Side-chain choices for a minibinder against a bacterial DUF5615 protein

This site on a bacterial DUF5615 domain-containing protein poses a problem of mixed chemistry. Helical leucines and a methionine lie among aspartates, beside strands and loops rich in arginine, so a binder must accommodate nonpolar and charged surfaces together.

Target sequence: MTDIKLLADMNISPQTVTALQQQGLDIIRVSEVMDGTASDLEILEFARQENRVIVTQDLDFSMLLALGGYNKPSLITLRLSLTDPNIVTQKLIDTIPQVEQILTEGGAVTIEDASVRTRRLPMR

Starting minibinder, 81 residues: QNLSNGDYKAFARRVIRMLLDDLGIDGVTDETEEKMVDDLARKFKKLGLGATRREIMKATAEVLKKYLPDADFAYIDKTLQ

Backbone model:
């Protein structure tokens, strides 16, 4: 499997995290490493320090990367019309190998229903 | 902390490009993008360095809606509720 390490935001279903772990991916949930009062900026710094790619379904981390001009952590944002855990899981399994290089080097990836968008960090 | 007008424009450009990608908006001309950047930079300068992420997102949404009225803003509107 890929060498990419992931950090799942709490809006990613535990079912998705478990399924990806069963596929051999190194993925953990934020709740496993930080208490519930951690800010998004603290989560972003942890991900950077631990070389983990953040996986989320909202715009908060994209905004933080844009505001801070950071080159890491890399980010996967899902923007799907259906957020069933099986659909989210399938999208991640299918997409991560296609974008492994940009995630390793520093990138923001947006997964849509029919397309994947990528942009290198720092955002310009 | 003193930011130049060029710094506010660079900041606005990053935020606009991030949201265009995250909202799946294509086909924006360079001329239109630059108008949005200038407008947003003025809003950011007025908001100042202490602006919250929500204030920044709201200002950006207002600019995008002004210049791209036919785009789909449901995703950002839900976030701002």
């Amino acid at each position: 499997m890929t060498d990419i390490k992931l950090l799942a935001d709490m809006n990613i279903s535990p079912q998705t995290v478990t399924a990806l772990q069963q596929q051999g991916l190194d993925i953990i949930r934020v709740s496993e490493v930080m208490d519930g009062t951690a800010s998004d900026l603290e989560i972003l710094e942890f991900a950077r320090q631990e070389n983990r790619v953040i996986v989320t379904q909202d715009l908060d981390f994209s905004m933080l990367l844009a505001l801070g001009g950071y080159n890491k952590p890399s980010l996967i944002t899902l923007r799907l019309s259906l957020t069933d855990p099986n659909i989210v899981t399938q999208k991640l399994i299918d997409t991560i190998p296609q974008v492994e290089q940009i995630l390793t080097e520093g990138g923001a990836v947006t997964i849509e229903d029919a397309s994947v968008r990528t942009r290198r960090l720092p955002m310009r | 902390q003193n930011l130049s007008n060029g710094d506010y424009k660079a900041f606005a450009r990053r935020v606009i490009r991030m949201l265009l990608d995250d909202l799946g908006i294509d086909g924006v001309t360079d001329e239109t993008e630059e108008k949005m950047v200038d407008d947003l930079a003025r809003k950011f300068k007025k908001l100042g360095l202490g602006a919250t992420r929500r204030e920044i997102m709201k200002a950006t949404a207002e600019v995008l809606k002004k210049y791209l009225p036919d785009a789909d803003f449901a995703y950002i509107d839900k976030t701002l509720q």

The structures, and the binding verdicts drawn from them, are computed rather than measured. Each variant makes one substitution in the binder and is compared with the reference, the best design up to that point.

1. What does R to L at position 53, in helix 3, do? Prediction: The variant comes out far ahead and becomes the reference. The arginine forms salt bridges with target D40 and D60 and touches L64. Leucine gives up the bridges and rests against D60 and L64, while binder L19 gains contact with target M63. A compact nonpolar side chain may suit this helical surface better than a long charged one, despite the nearby acids.

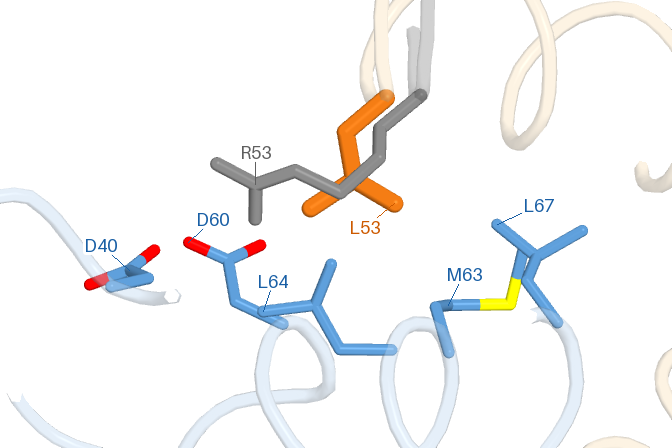
R to L at position 53, with the old side chain in gray, the new one in orange, and target D40, D60, M63, L64 and L67 in blue. Dashes in these pictures mark polar contacts in a single prediction; the text counts only contacts that most of the models share.

2. How does G to D at position 24, in a loop, fare? Prediction: It falls behind, so glycine stays. Glycine's backbone hydrogen bond to target R117 gives way to packing against that residue, and the new carboxylate lies near target E112. Binder D21 also loses its salt bridge with target R119. Repulsion between the acids is a plausible cause.

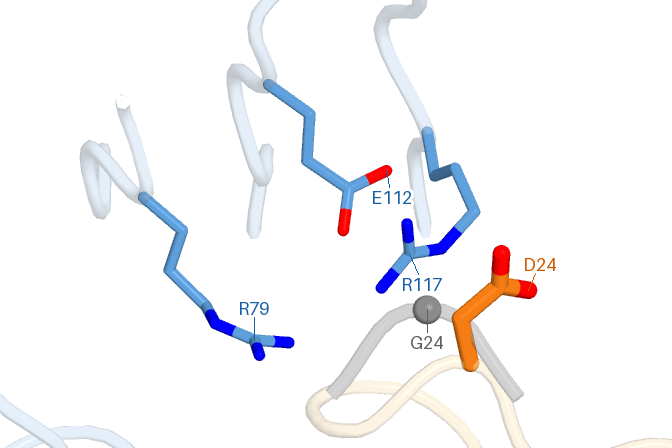
G to D at position 24, with target R79, E112 and R117.

3. What follows from D to F at position 21, in helix 1? Prediction: This variant is expected to bind far better, and F21 is carried forward. Aspartate offers a salt bridge to target R119. Phenylalanine instead spreads across target A108, T110, R117, T118 and R119, and its backbone hydrogen-bonds to R117. Greater reach over these strands may explain the gain, though this comparison does not show that a ring is required.

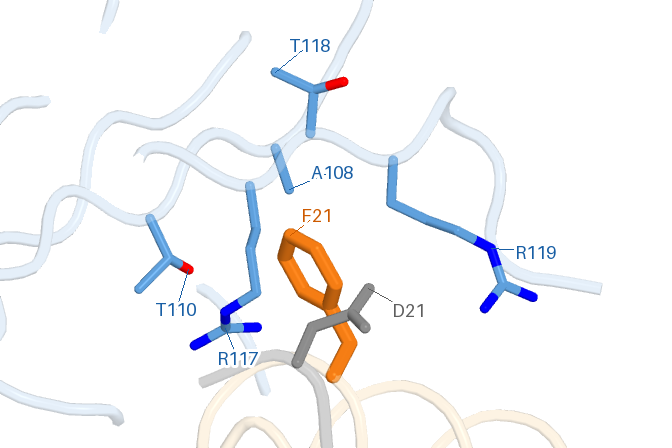
D to F at position 21, with target A108, T110, R117, T118 and R119.

4. What about F to Q at position 11, in helix 1? Prediction: Glutamine comes out ahead and joins the reference. Phenylalanine only grazes target L67, whereas glutamine lies against it and hydrogen-bonds to its backbone. The amide probably helps by supplying a polar partner that the ring cannot. Binder V15 also gains contact with target A66.

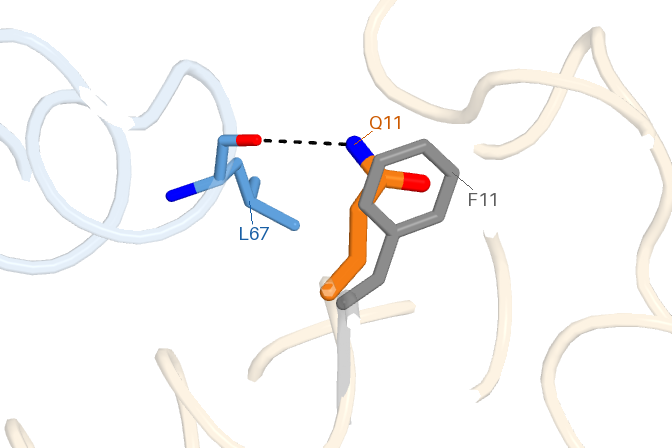
F to Q at position 11, with target L67.

5. Does L to M at position 19, in helix 1, matter? Prediction: The two designs are about level, and leucine stays. Methionine keeps the contact with target M63 and extends to S62, but binder M18 loses its own contact with M63. The packing seems to be redistributed without net benefit.

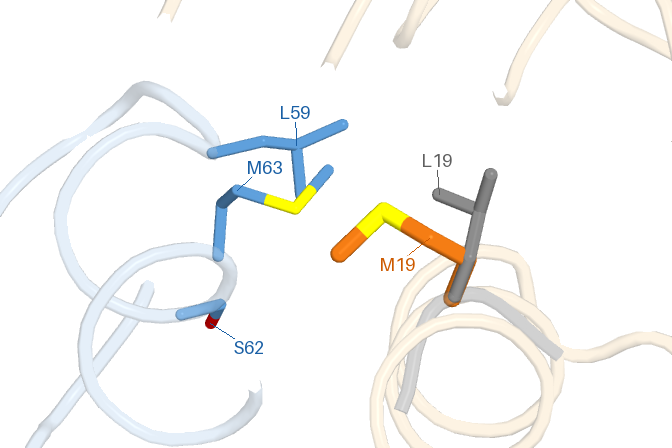
L to M at position 19, with target L59, S62 and M63.

6. How does D to V at position 22, in helix 1, compare? Prediction: Modelled binding hardly changes, so the reference stands. Valine loses the hydrogen bond to target S62 but retains contact with L59 and backbone hydrogen bonds to R79 and R117. The carboxylate appears dispensable.

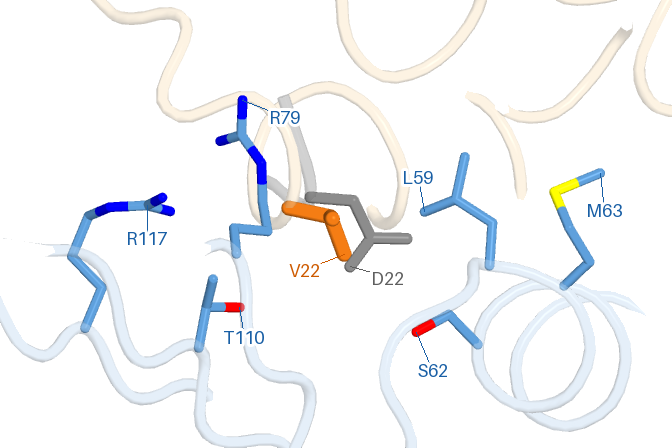
D to V at position 22, with target L59, S62, R79 and R117.

7. What happens with F to Q at position 21? Prediction: The variant keeps pace with the reference without replacing it. Like the ring, glutamine lies along target R117, T118 and R119. It also hydrogen-bonds to T110 and the backbones of A108 and R119, suggesting that polar bonds can stand in for aromatic packing here.

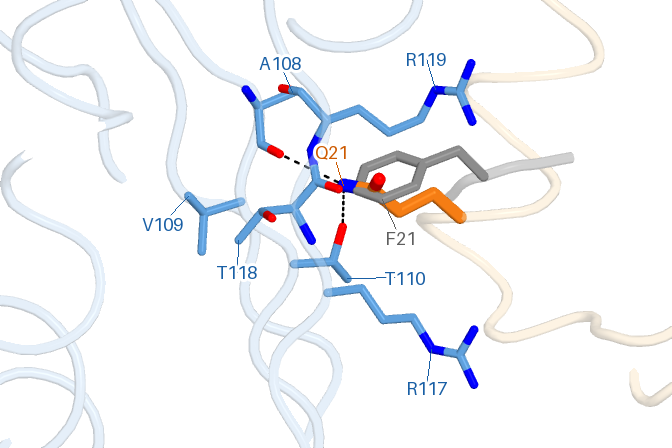
F to Q at position 21, with target A108, T110, R117, T118 and R119.

8. Where does Y to Q at position 75, in helix 4, place the design? Prediction: It lands about even, and tyrosine remains. Both residues touch target L59 and R79 and hydrogen-bond to the Q57 backbone. Glutamine adds bonds to R79 and the L78 backbone, but these may only repay the cost of taking polar groups out of water.

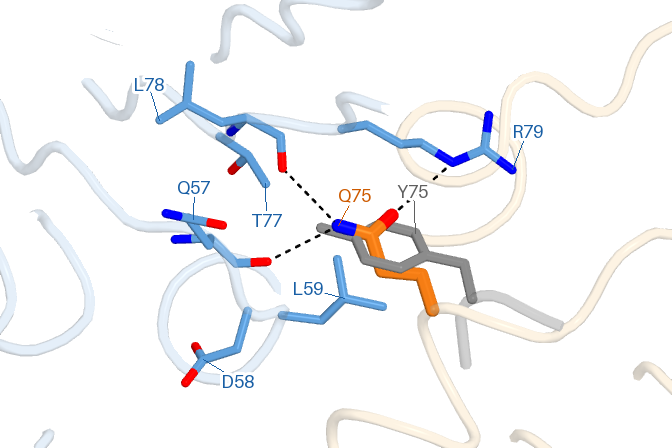
Y to Q at position 75, with target Q57, L59, L78 and R79.

9. What is the effect of F to E at position 21? Prediction: Glutamate is predicted to bind about as well, leaving F21 in place. It trades the ring's broad coverage for a salt bridge with target R117 and contact with R119. Because glutamate matches phenylalanine where aspartate trails it, the shorter acid's drawback is more likely length than charge.

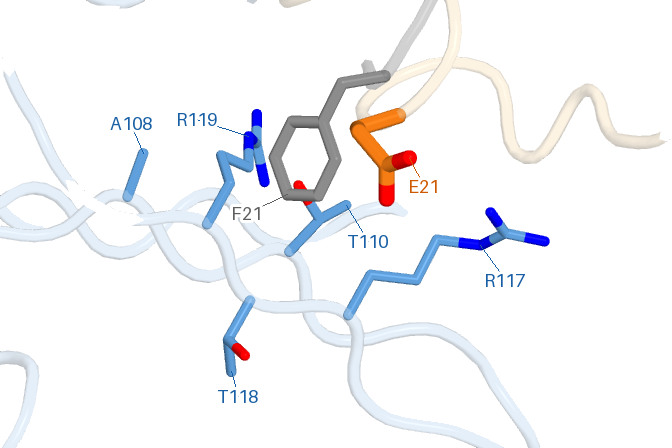
F to E at position 21, with target A108, R117, T118 and R119.

10. What does L to M at position 40, in helix 2, do? Prediction: The result is essentially unchanged, and leucine is retained. Neither side chain makes lasting contact with the target, which probably explains the tie.

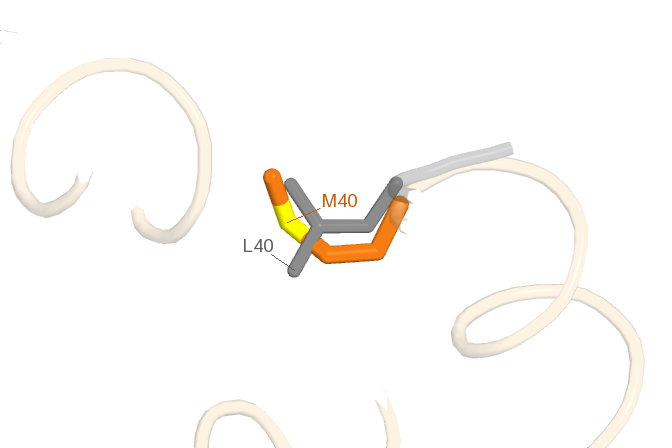
L to M at position 40, with no target residue near enough to draw.

11. How does Y to I at position 75 fare? Prediction: It comes out neither ahead nor behind, so tyrosine stays. Isoleucine drops the hydrogen bond to the target's Q57 backbone but still meets L59 and R79. That packing, common to tyrosine, glutamine and isoleucine, may be this position's main contribution.

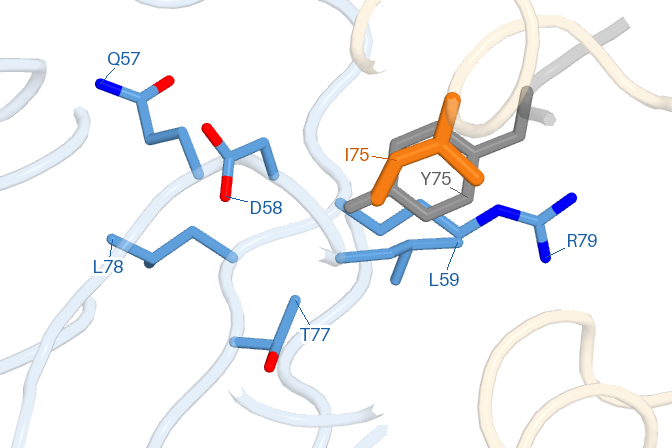
Y to I at position 75, with target Q57, L59 and R79.

12. Does V to I at position 37, in helix 2, matter? Prediction: The designs rank about equally, and valine remains. Isoleucine adds a carbon, but like valine it has no consistent contact with the target.

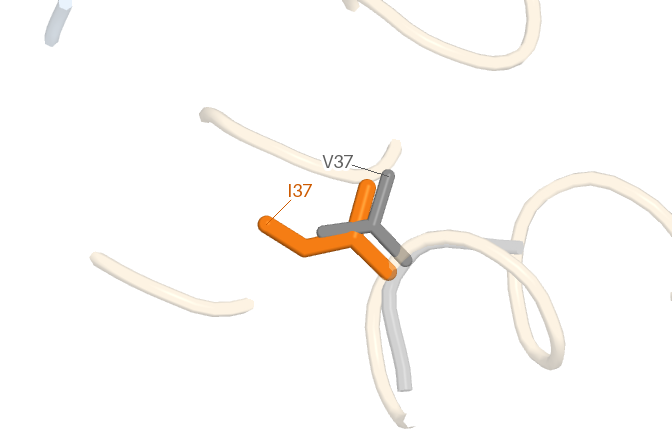
V to I at position 37, with no target residue close enough to show.

13. What follows from F to W at position 21? Prediction: Computed binding is much the same, and F21 is kept. The larger ring preserves phenylalanine's contacts and adds target V109 and T110. Once a side chain reaches these strands, further bulk seems to bring little.

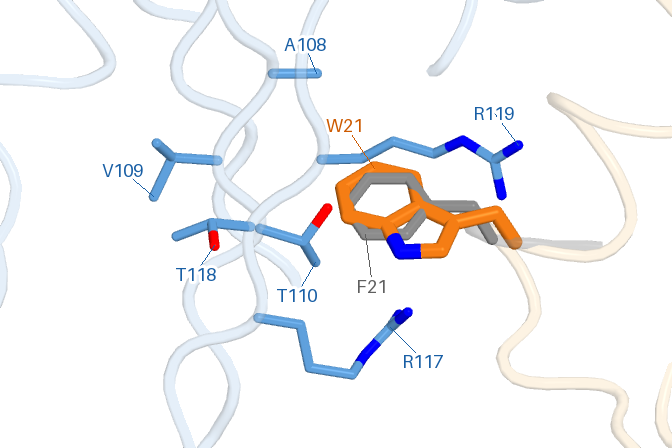
F to W at position 21, with target A108, V109, T110, R117, T118 and R119.

14. How does I to L at position 56, in helix 3, compare? Prediction: It runs level with the reference, which keeps isoleucine. Both isomers sit against target L67, so this nonpolar contact appears to tolerate either branching pattern.

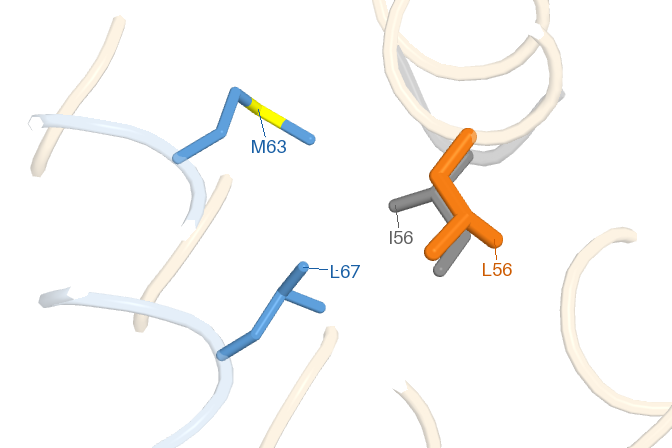
I to L at position 56, with target M63 and L67.

15. What happens with L to V at position 19? Prediction: There is no clear shift, and leucine stays. The shorter valine only brushes target M63, which leucine contacts fully. Binder V15 gains contact with M63 as binder M18 loses it, so neighbouring side chains may be adjusting around the change.

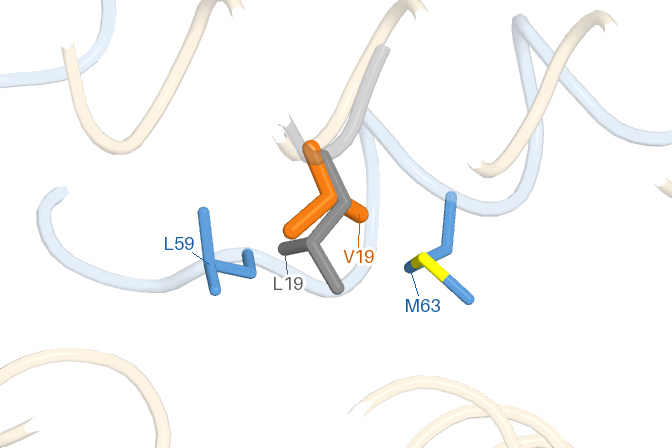
L to V at position 19, with target L59 and M63.

16. What about R to K at position 17, in helix 1? Prediction: The variant is expected to bind similarly, so arginine remains. Lysine still touches target M123 and R124, but loses the hydrogen bond to the R124 backbone and brings its positive charge near R119. The contacts do not explain why this costs so little.

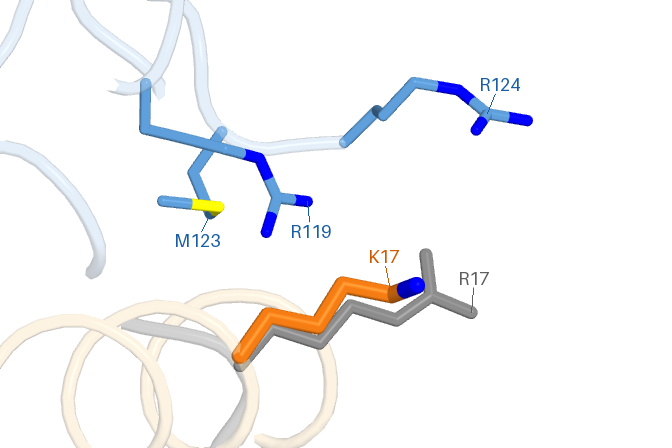
R to K at position 17, with target R119, M123 and R124.

17. What is the effect of D to A at position 22? Prediction: Alanine roughly ties, and the reference is unchanged. Contact with target L59 and the hydrogen bond to S62 disappear, while the backbone bonds to R79 and R117 persist. Together with the valine result, this suggests that the main chain matters more here than the side chain.

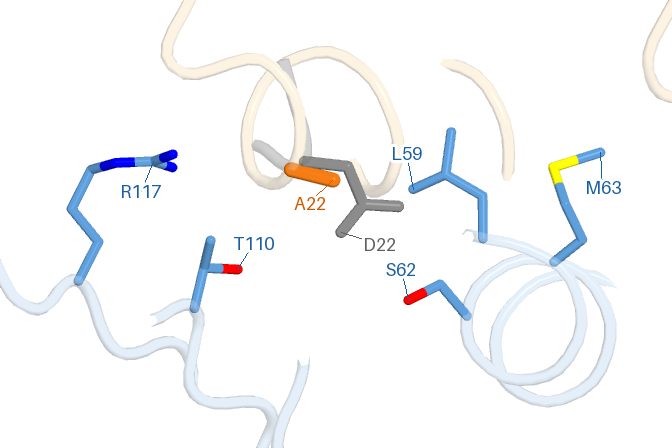
D to A at position 22, with target L59, S62 and R117.

The best design overall combines R to L at position 53, D to F at position 21 and F to Q at position 11. It is predicted to bind far better than the start, with a confidently modelled interface.

Final sequence: QNLSNGDYKAQARRVIRMLLFDLGIDGVTDETEEKMVDDLARKFKKLGLGATLREIMKATAEVLKKYLPDADFAYIDKTLQ

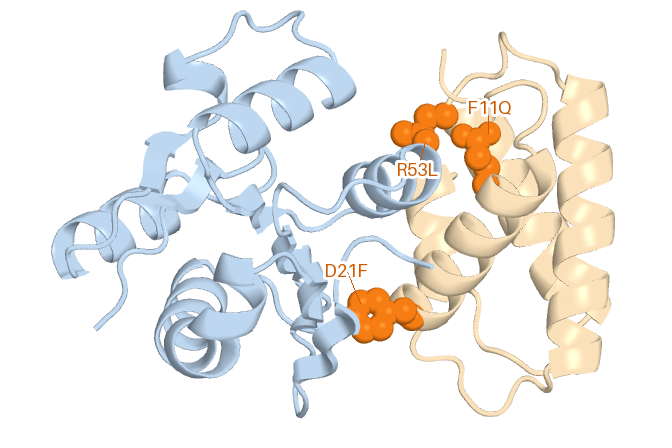
The final complex, with the target in pale blue, the binder in pale orange, and the substituted side chains Q11, F21 and L53 as orange spheres.

The predictions favor a binder that covers the target's helical patch with nonpolar side chains and reaches onto the adjoining strands. The largest gains come at binder position 53, where leucine is preferred to a salt-bridging arginine, and position 21, which appears to need more reach than aspartate offers. Phenylalanine, glutamine, glutamate and tryptophan serve about equally there. At position 11, the predictions favor glutamine, which can hydrogen-bond to the target's backbone.

Binder V15, M18, L19, I56, M57 and I76 together cover target L59, M63, A66 and L67, while binder R14 and R17 bond to the target's backbone. Of these, only positions 17, 19 and 56 are varied, and each accepts similar side chains. Position 75 seems to need only a residue that meets target L59 and R79, and position 22 appears to work mainly through its backbone. The predictions argue against aspartate at position 21 or near target E112 at position 24, and against assuming that an extra salt bridge, hydrogen bond or larger ring will improve a design.